Side-chain swaps in a nanobody against a CheY-like protein

The target was a CheY-like chemotaxis protein from Hyphomicrobiales. Its site spanned the stretch from helix to strand in the middle of the chain, neighbouring loops, and the arginine-rich region near the C-terminus.

Target sequence: MTKDPRQRLKDRRILVIEDEYFLADDLKRVLSSEGAHVIGPTGDRAEAIKLIDRDGFEIAVIDINLHDELAYPLADELERKGIPFVFATGYSRDVIPDRFARVLRWEKPYELRGIVDGLVGLCERSMRGVRRPIAE

Starting nanobody sequence: EVQLQESGGGLVQAGGSLRLSCAASGRTFGIYAMGWFRQAPGKEREFVAEIILRTGTTYYADSVKGRFTISRDNAKNTVYLQMNSLKPEDTAVYYCAALSPSSLELAYWGQGTQVTVSS

The predicted pose of the binder on its target:
């Protein structure tokens, strides 16, 4: 990963919930290179629940399938707390509930830079900026 | 799904004050931020104010800074826009808007409430 002088995630605290070791490690490395403080990574549901309860982070990256169990209850808890998150998963759109249809997601295999771009977008979003979709 | 309902608009003299309310109903725990936009006739909808619901952090357009105040009542899922020192150029339809936690676009809009400031 080349060092970008902008460090687009400087001082952001980011939770990573991912049970695949090499992907979790790669996510941590890339996010840290952008200036983030990574919480976890963890693939353990019980640890993830504890970290979400501590509320020591601003945004999360979640794999939907954690050890063959669906992580939607974790996503529901993040949503209840108003904490932004993205999905990084091997699951197709067909298995994602409609309540999460607008959540940014990347299906494996994916480029880690795309996930970084999505997280930057969520961290920098503002009603003031270029995010003025046409109202219905 | 989240529904937004504005209230509090009306006719007011220049220099006067109004307080707008926006109540959210439905799946309200999924709201990251709420705010206000306005649209004058023949102009594009423009940002007015925003509040991040978790933190209470606020942002304002330069044209209203120091005159307008956004606040929240999270127990009622309601935000308020206190508009002081109103000017005729503040005349517009004011729209409430909400951001979901995990989308890059504004997900929800209210129907709008008219504010008319007479000179």
């Amino acid at each position: 990963m080349t060092k970008d002088p902008r460090q687009r995630l400087k001082d952001r605290r980011i939770l990573v919930i991912e049970d695949e070791y090499f992907l979790a490690d790669d996510l941590k490395r890339v996010l840290s290179s952008e200036g983030a403080h990574v919480i976890g990574p963890t693939g353990d549901r019980a640890e993830a629940i504890k970290l979400i309860d501590r509320d020591g982070f601003e945004i999360a990256v979640i794999d939907i399938n954690l050890h063959d169990e669906l992580a939607y209850p974790l996503a529901d808890e993040l949503e209840r707390k108003g904490i932004p998150f993205v999905f990084a998963t091997g699951y197709s759109r067909d298995v994602i509930p409609d309540r999460f249809a607008r959540v940014l997601r990347w299906e494996k295999p994916y480029e880690l830079r795309g996930i970084v771009d999505g997280l930057v977008g969520l961290c920098e979003r503002s009603m003031r900026g270029v995010r003025r979709p046409i109202a219905e | 799904e989240v529904q937004l309902q504005e209230s509090g608009g009306g006719l007011v003299q220049a220099g006067g004050s109004l307080r707008l309310s926006c109540a959210a109903s439905g799946r309200t725990f999924g709201i990251y931020a709420m705010g206000w936009f306005r649209q004058a006739p023949g102009k594009e909808r423009e940002f007015v104010a925003e509040i991040i619901l978790r933190t209470g952090t606020t942002y304002y357009a330069d044209s209203v800074k120091g005159r307008f105040t956004i606040s929240r009542d999270n127990a009622k899922n309601t935000v308020y826009l206190q508009m002081n020192s109103l000017k005729p150029e503040d005349t517009a339809v004011y729209y409430c808007a909400a951001l979901s936690p995990s989308s890059l676009e504004l997900a929800y809009w209210g129907q709008g409430t008219q504010v008319t400031v007479s000179s």

Residues are numbered sequentially along each chain, without an antibody numbering scheme. All structures and effects on binding came from computational prediction, and none was measured.

At the start, binder F37, F47, E50 and L99 surrounded target M127. R54, in the binder's CDR2 loop, formed a salt bridge with target D55, while CDR1 rested against target R80 and P84, and the CDR3 backbone hydrogen-bonded to target R125.

1. S103D/L106S, applied to the starting design, yielded a binder predicted to be tighter. In CDR3, S103 had made a backbone hydrogen bond to target R125, whereas D103 lay against target R102 and formed a salt bridge with it. Binder position 106 went from no stable contact to grazing that arginine. The new charge pair was a plausible source of the gain, although neither swap was tested alone. Both were carried forward.

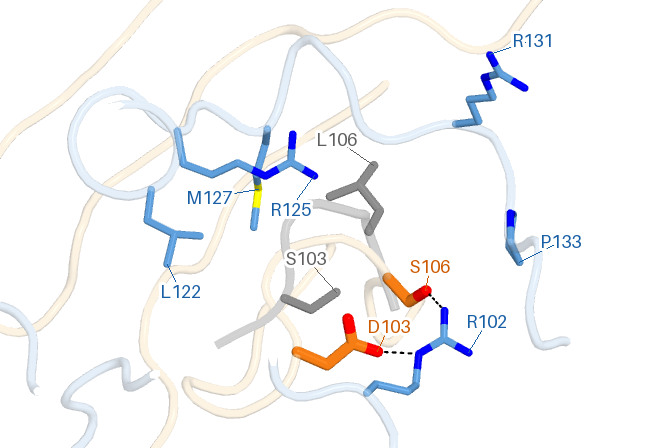
S103D/L106S is shown near target R102 and R125, with old side chains gray, new ones orange and target residues blue. The close-ups each come from a single predicted structure, whose polar contacts are dashed; some don't hold up in repeat predictions, and the text doesn't count them.

2. The computed verdict on F29W/A107R was reduced binding relative to the best design so far. In CDR1, tryptophan rested on target R80 as phenylalanine had. In CDR3, A107 had only brushed target V130, while R107 hydrogen-bonded to the backbone of target M127. The binder shifted, however, and its G30 lost a backbone hydrogen bond with target R80, perhaps to accommodate the added bulk. The mutant was set aside.

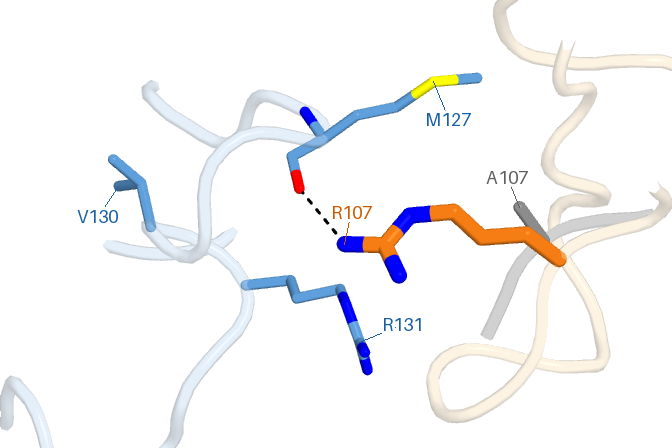
A107R is shown with target M127, V130 and R131.

3. In this model, G30E/I31N appeared to leave the binder far worse at binding the target. In CDR1, G30 had bonded backbone to backbone with target R80, and I31 had scarcely reached target G82. The mutant could not be placed reliably and was dropped. Glycine may have permitted a close approach or loop shape unavailable to glutamate, but the asparagine could also have been responsible.

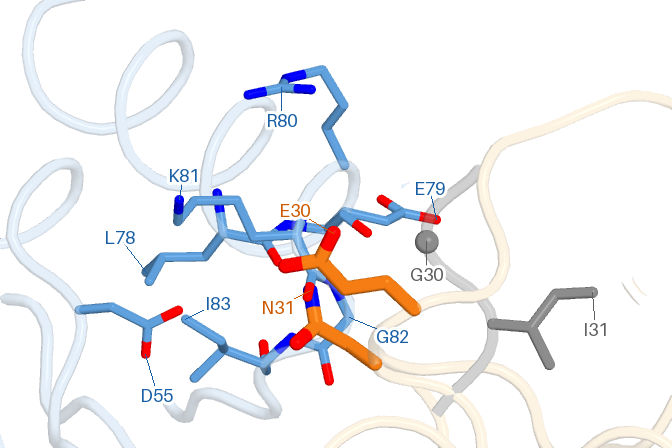
G30E/I31N is laid onto the earlier design's pose, near target R80, K81 and G82.

4. When S102I/E105D was introduced, the modelled complex was tighter. In CDR3, S102 had hydrogen-bonded to target E79, while isoleucine nestled against target E79, F85, F100 and V103, a largely hydrophobic patch suited to a nonpolar side chain. Binder E105 had hardly met target R125, but the shorter aspartate formed a salt bridge with it. Either change could have helped, and both were kept.

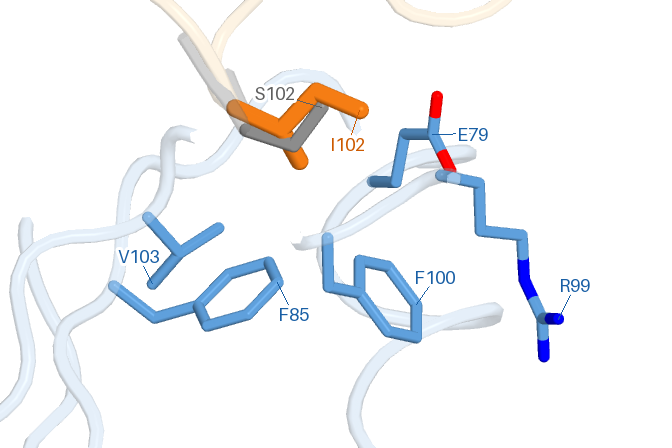
S102I is shown with target E79, F85, F100 and V103.

5. Mutant L99F/D103N behaved as a compromised binder in the prediction. In CDR3, L99 had lain against target M127 and V130, but phenylalanine met target R132 instead. Neutral N103 still touched target R102, without the salt bridge. The binder moved, and its F37, F47 and E50 lost contacts with target M127, suggesting that the ring fitted poorly beside the methionine. Neither swap was retained.

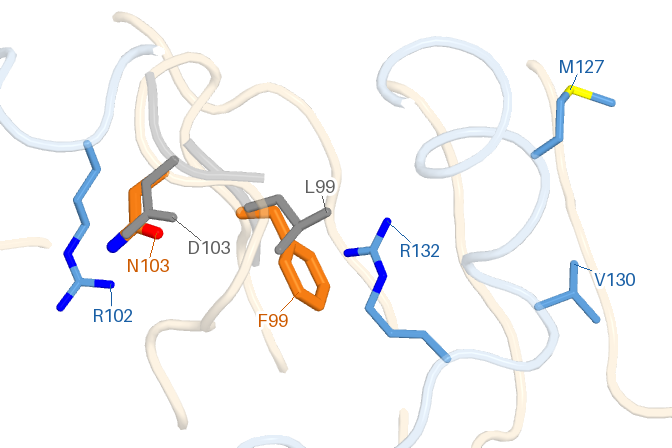
L99F/D103N is shown with target R102, M127, V130 and R132.

6. With E50I/R54V, predicted binding went down sharply. Both CDR2 residues had been well connected: E50 hydrogen-bonded to target S126 and the backbone of target M127, while R54 paired with target D55 and bonded to the backbones of target F57 and K81. Hydrocarbon side chains cannot make such bonds, which probably explained why no dependable complex emerged. The mutant was discarded.

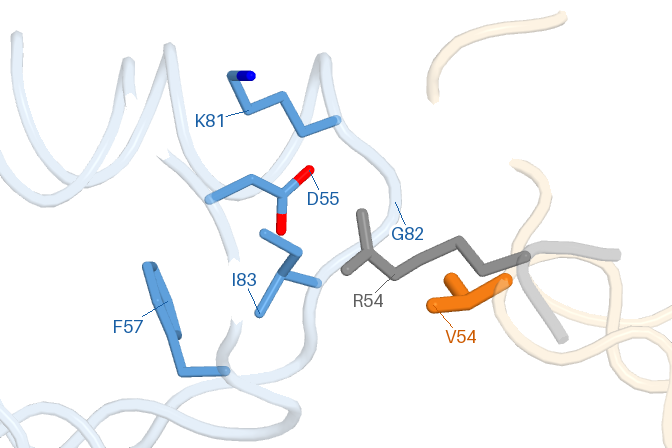
R54V is laid onto the earlier design's pose, near target D55, F57 and K81.

7. P101A/D103H, applied to the best design so far, yielded a binder expected to be looser. In CDR3, proline had covered target E79, G82, I83 and P84, of which alanine kept only G82. Histidine stayed against target R102 without a salt bridge, and binder D105 lost its bridge to target R125. Reduced packing and lost charge pairing were both possible causes, and the mutant was not kept.

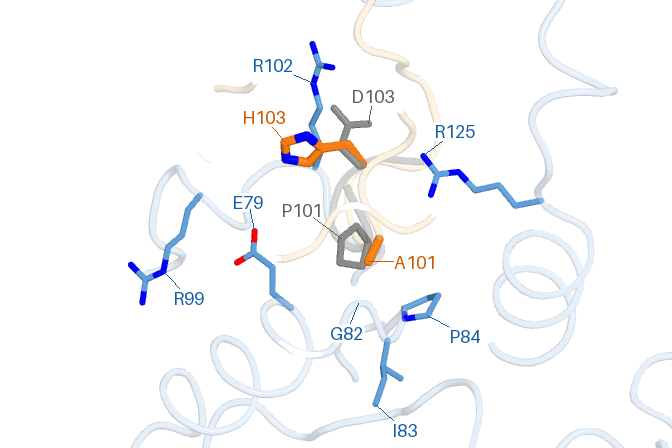
P101A/D103H is shown with target G82, P84, R102 and R125.

8. The predicted verdict on R54L/I102Y was greatly reduced binding. Leucine removed the CDR2 charge that had paired with target D55, and tyrosine put a larger, more polar group where the CDR3 isoleucine had met target F85, F100 and V103. No trustworthy placement was found, and the mutant was dropped. This echoed the earlier loss of binder R54, although a second swap complicated both cases.

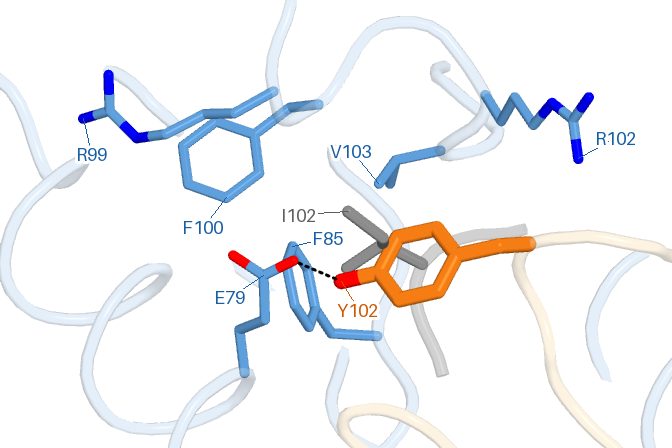
I102Y is shown with target E79, F85, F100 and V103.

9. In this model, A33H/L99T appeared to leave the binder better at binding the target. In CDR1, A33 had only skimmed target M127, whereas histidine pressed against it and hydrogen-bonded to the backbone of target R125. In CDR3, threonine kept leucine's contact with target M127 but gave up target V130. Binder A107 and Y108 also gained contacts in the target's tail. The smaller threonine may have made room for the histidine, and the two were carried forward together.

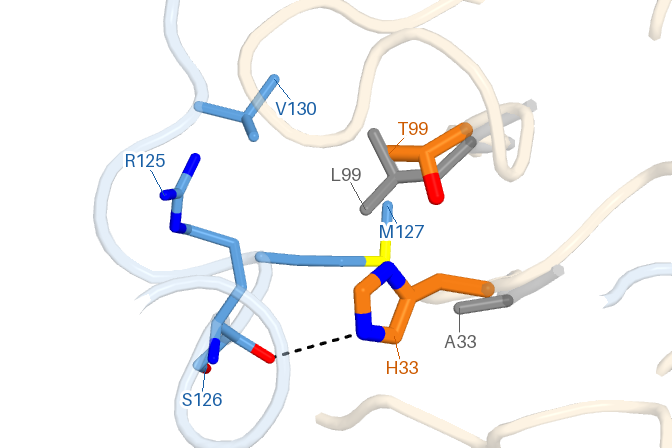
A33H/L99T is shown with target R125, S126, M127 and V130.

10. When D103S/L104D was introduced, the computed complex was much weaker. In CDR3, serine traded the salt bridge with target R102 for a backbone hydrogen bond to target R125. Binder L104 had leaned on that same R125, but aspartate scarcely touched it, and binder D105 lost its salt bridge too. Moving the negative charge along by one residue apparently could not replace the original pairing and packing. The mutant was rejected.

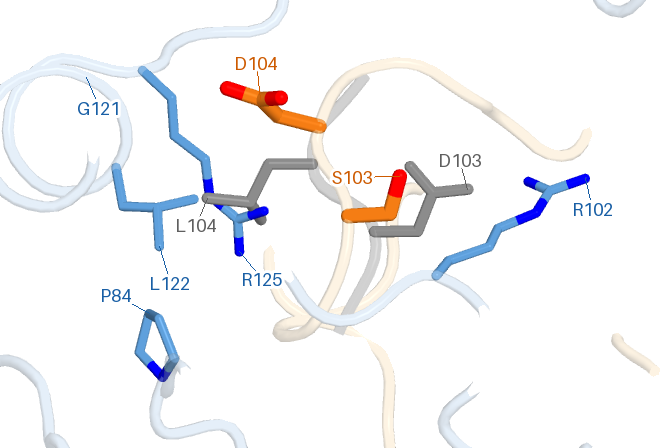
D103S/L104D is shown with target P84, R102 and R125.

11. Mutant P101A/I102S was predicted to behave much like the best design so far, which stayed in place. In CDR3, alanine retained proline's contacts with target G82 and I83 only, and serine exchanged the hydrophobic patch for a hydrogen bond to target E79. Contacts with the target's tail also rearranged. These changes did not clearly explain the even outcome, but binder I102 appeared dispensable in this setting.

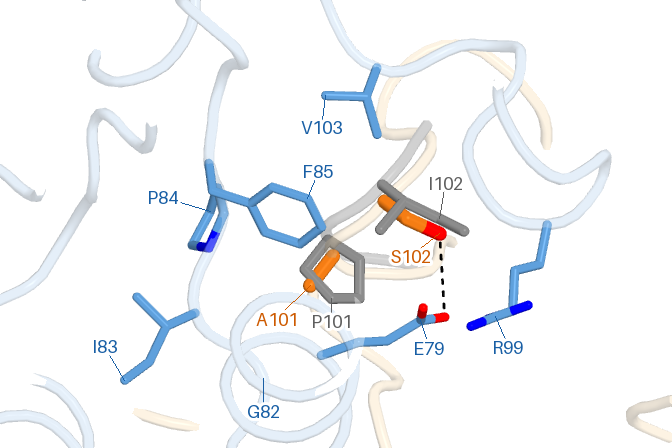
P101A/I102S is shown with target E79, G82, I83 and F85.

12. With I102F/Y108R, modelled binding went down. In CDR3, phenylalanine touched the same target residues as isoleucine, while arginine lost tyrosine's contact with target I134 and found no stable partner. The salt bridge from binder D105 to target R125 also disappeared. A positive charge may have been unwelcome near the arginine-rich tail, or the ring may have displaced the loop. The swaps were left behind.

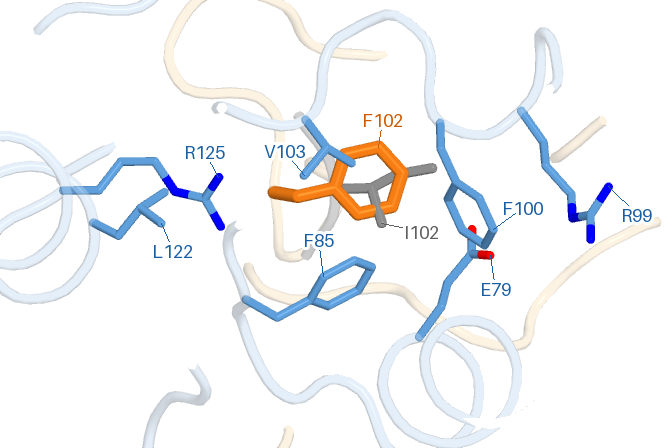
I102F is shown with target E79, F85, F100 and V103.

13. L104V/S106G yielded a binder computed to be about equivalent to the best design so far. In CDR3, valine preserved leucine's contact with target R125 and added target L122, while glycine only grazed target I134, where serine had rested. Binder D105 lost its salt bridge, but binder S100 gained a backbone hydrogen bond to target R125. Gains and losses may have cancelled, and the mutant was not adopted.

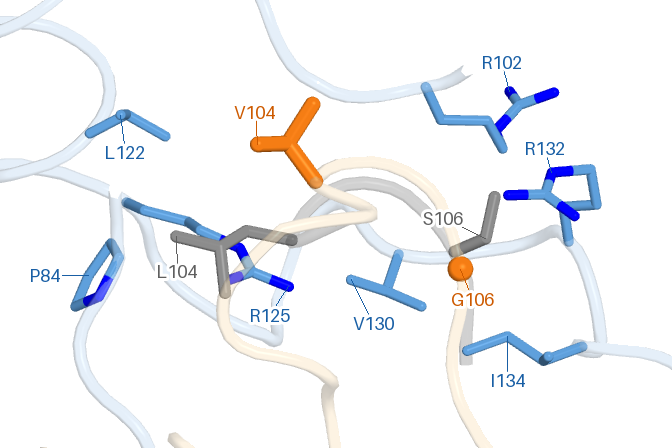
L104V/S106G is shown with target L122, R125 and I134.

14. The modelled verdict on F29S/P101A was improved binding. In CDR1, serine lay against target R80 as phenylalanine had. In CDR3, alanine kept proline's contacts with target G82, I83 and P84 and lost target E79. The contacts did not explain the gain. Because P101A had also appeared in mutants predicted to be worse or unchanged, it could not be credited alone. Both swaps were kept.

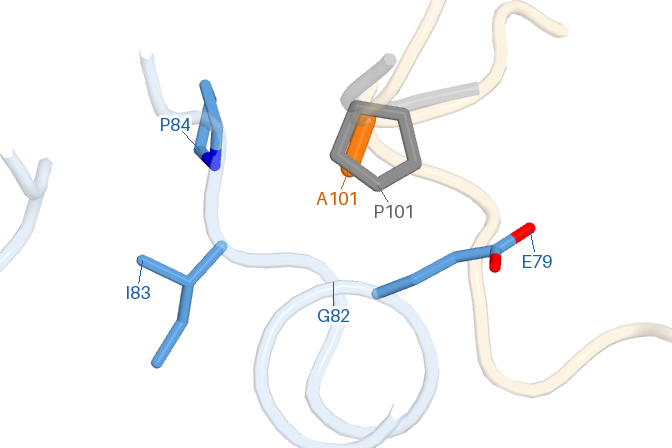
P101A is shown with target E79, G82, I83 and P84.

15. In this model, T99I/D103S appeared to leave the binder far worse at binding the target. In CDR3, isoleucine touched target M127 as threonine had, but binder H33 lost its hydrogen bond to the backbone of target R125. Binder S103 offered target R102 a hydrogen bond in place of the salt bridge. Crowding near the histidine and the missing charge were both plausible causes, and the mutant was set aside.

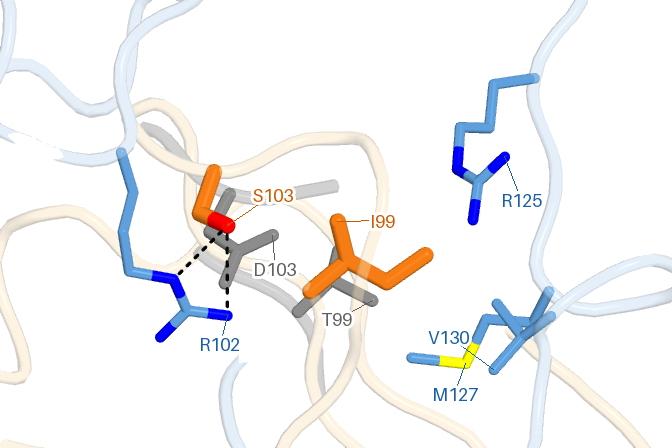
T99I/D103S is shown with target R102, R125 and M127.

The best design overall was mutant 14, which carried F29S/A33H/L99T/P101A/S102I/S103D/E105D/L106S and was predicted to bind far better than the start, with a confidently modelled interface.

Final sequence: EVQLQESGGGLVQAGGSLRLSCAASGRTSGIYHMGWFRQAPGKEREFVAEIILRTGTTYYADSVKGRFTISRDNAKNTVYLQMNSLKPEDTAVYYCAATSAIDLDSAYWGQGTQVTVSS

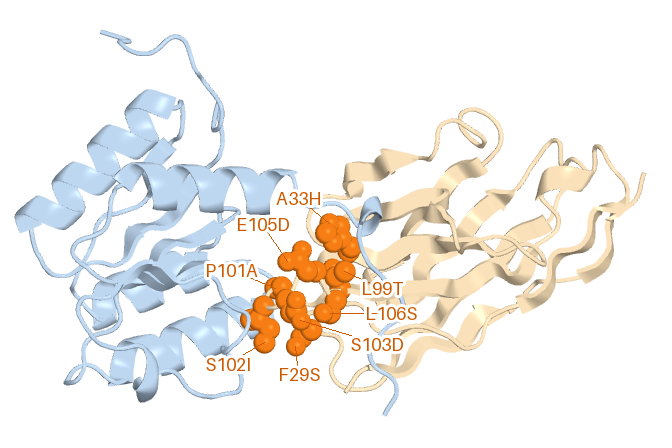
The whole final complex is shown with the target pale blue, the binder pale orange and the side chains that differ from the start as orange spheres.

Taken together, the predictions favored well-placed charges: binder R54 against target D55, and binder D103 against target R102. Every mutant that removed either fared worse, though always alongside a second swap. Binder D105 paired with target R125, but that bridge was once lost without an overall cost. Around target M127, the predictions favored an enclosure of binder F37, F47, E50 and H33, with a small threonine at 99.

Elsewhere on the binder, the favored design had glycine at 30, aliphatic side chains at 102 and 104, and small residues at 29 and 101, although serine at 102 and valine at 104 were tolerated in the pairs tried. The predictions argued against combinations that put hydrophobic residues at 50 or 54, a neutral residue at 103, rings at 99 or 102, acids at 30 or 104, or arginine at 107 or 108.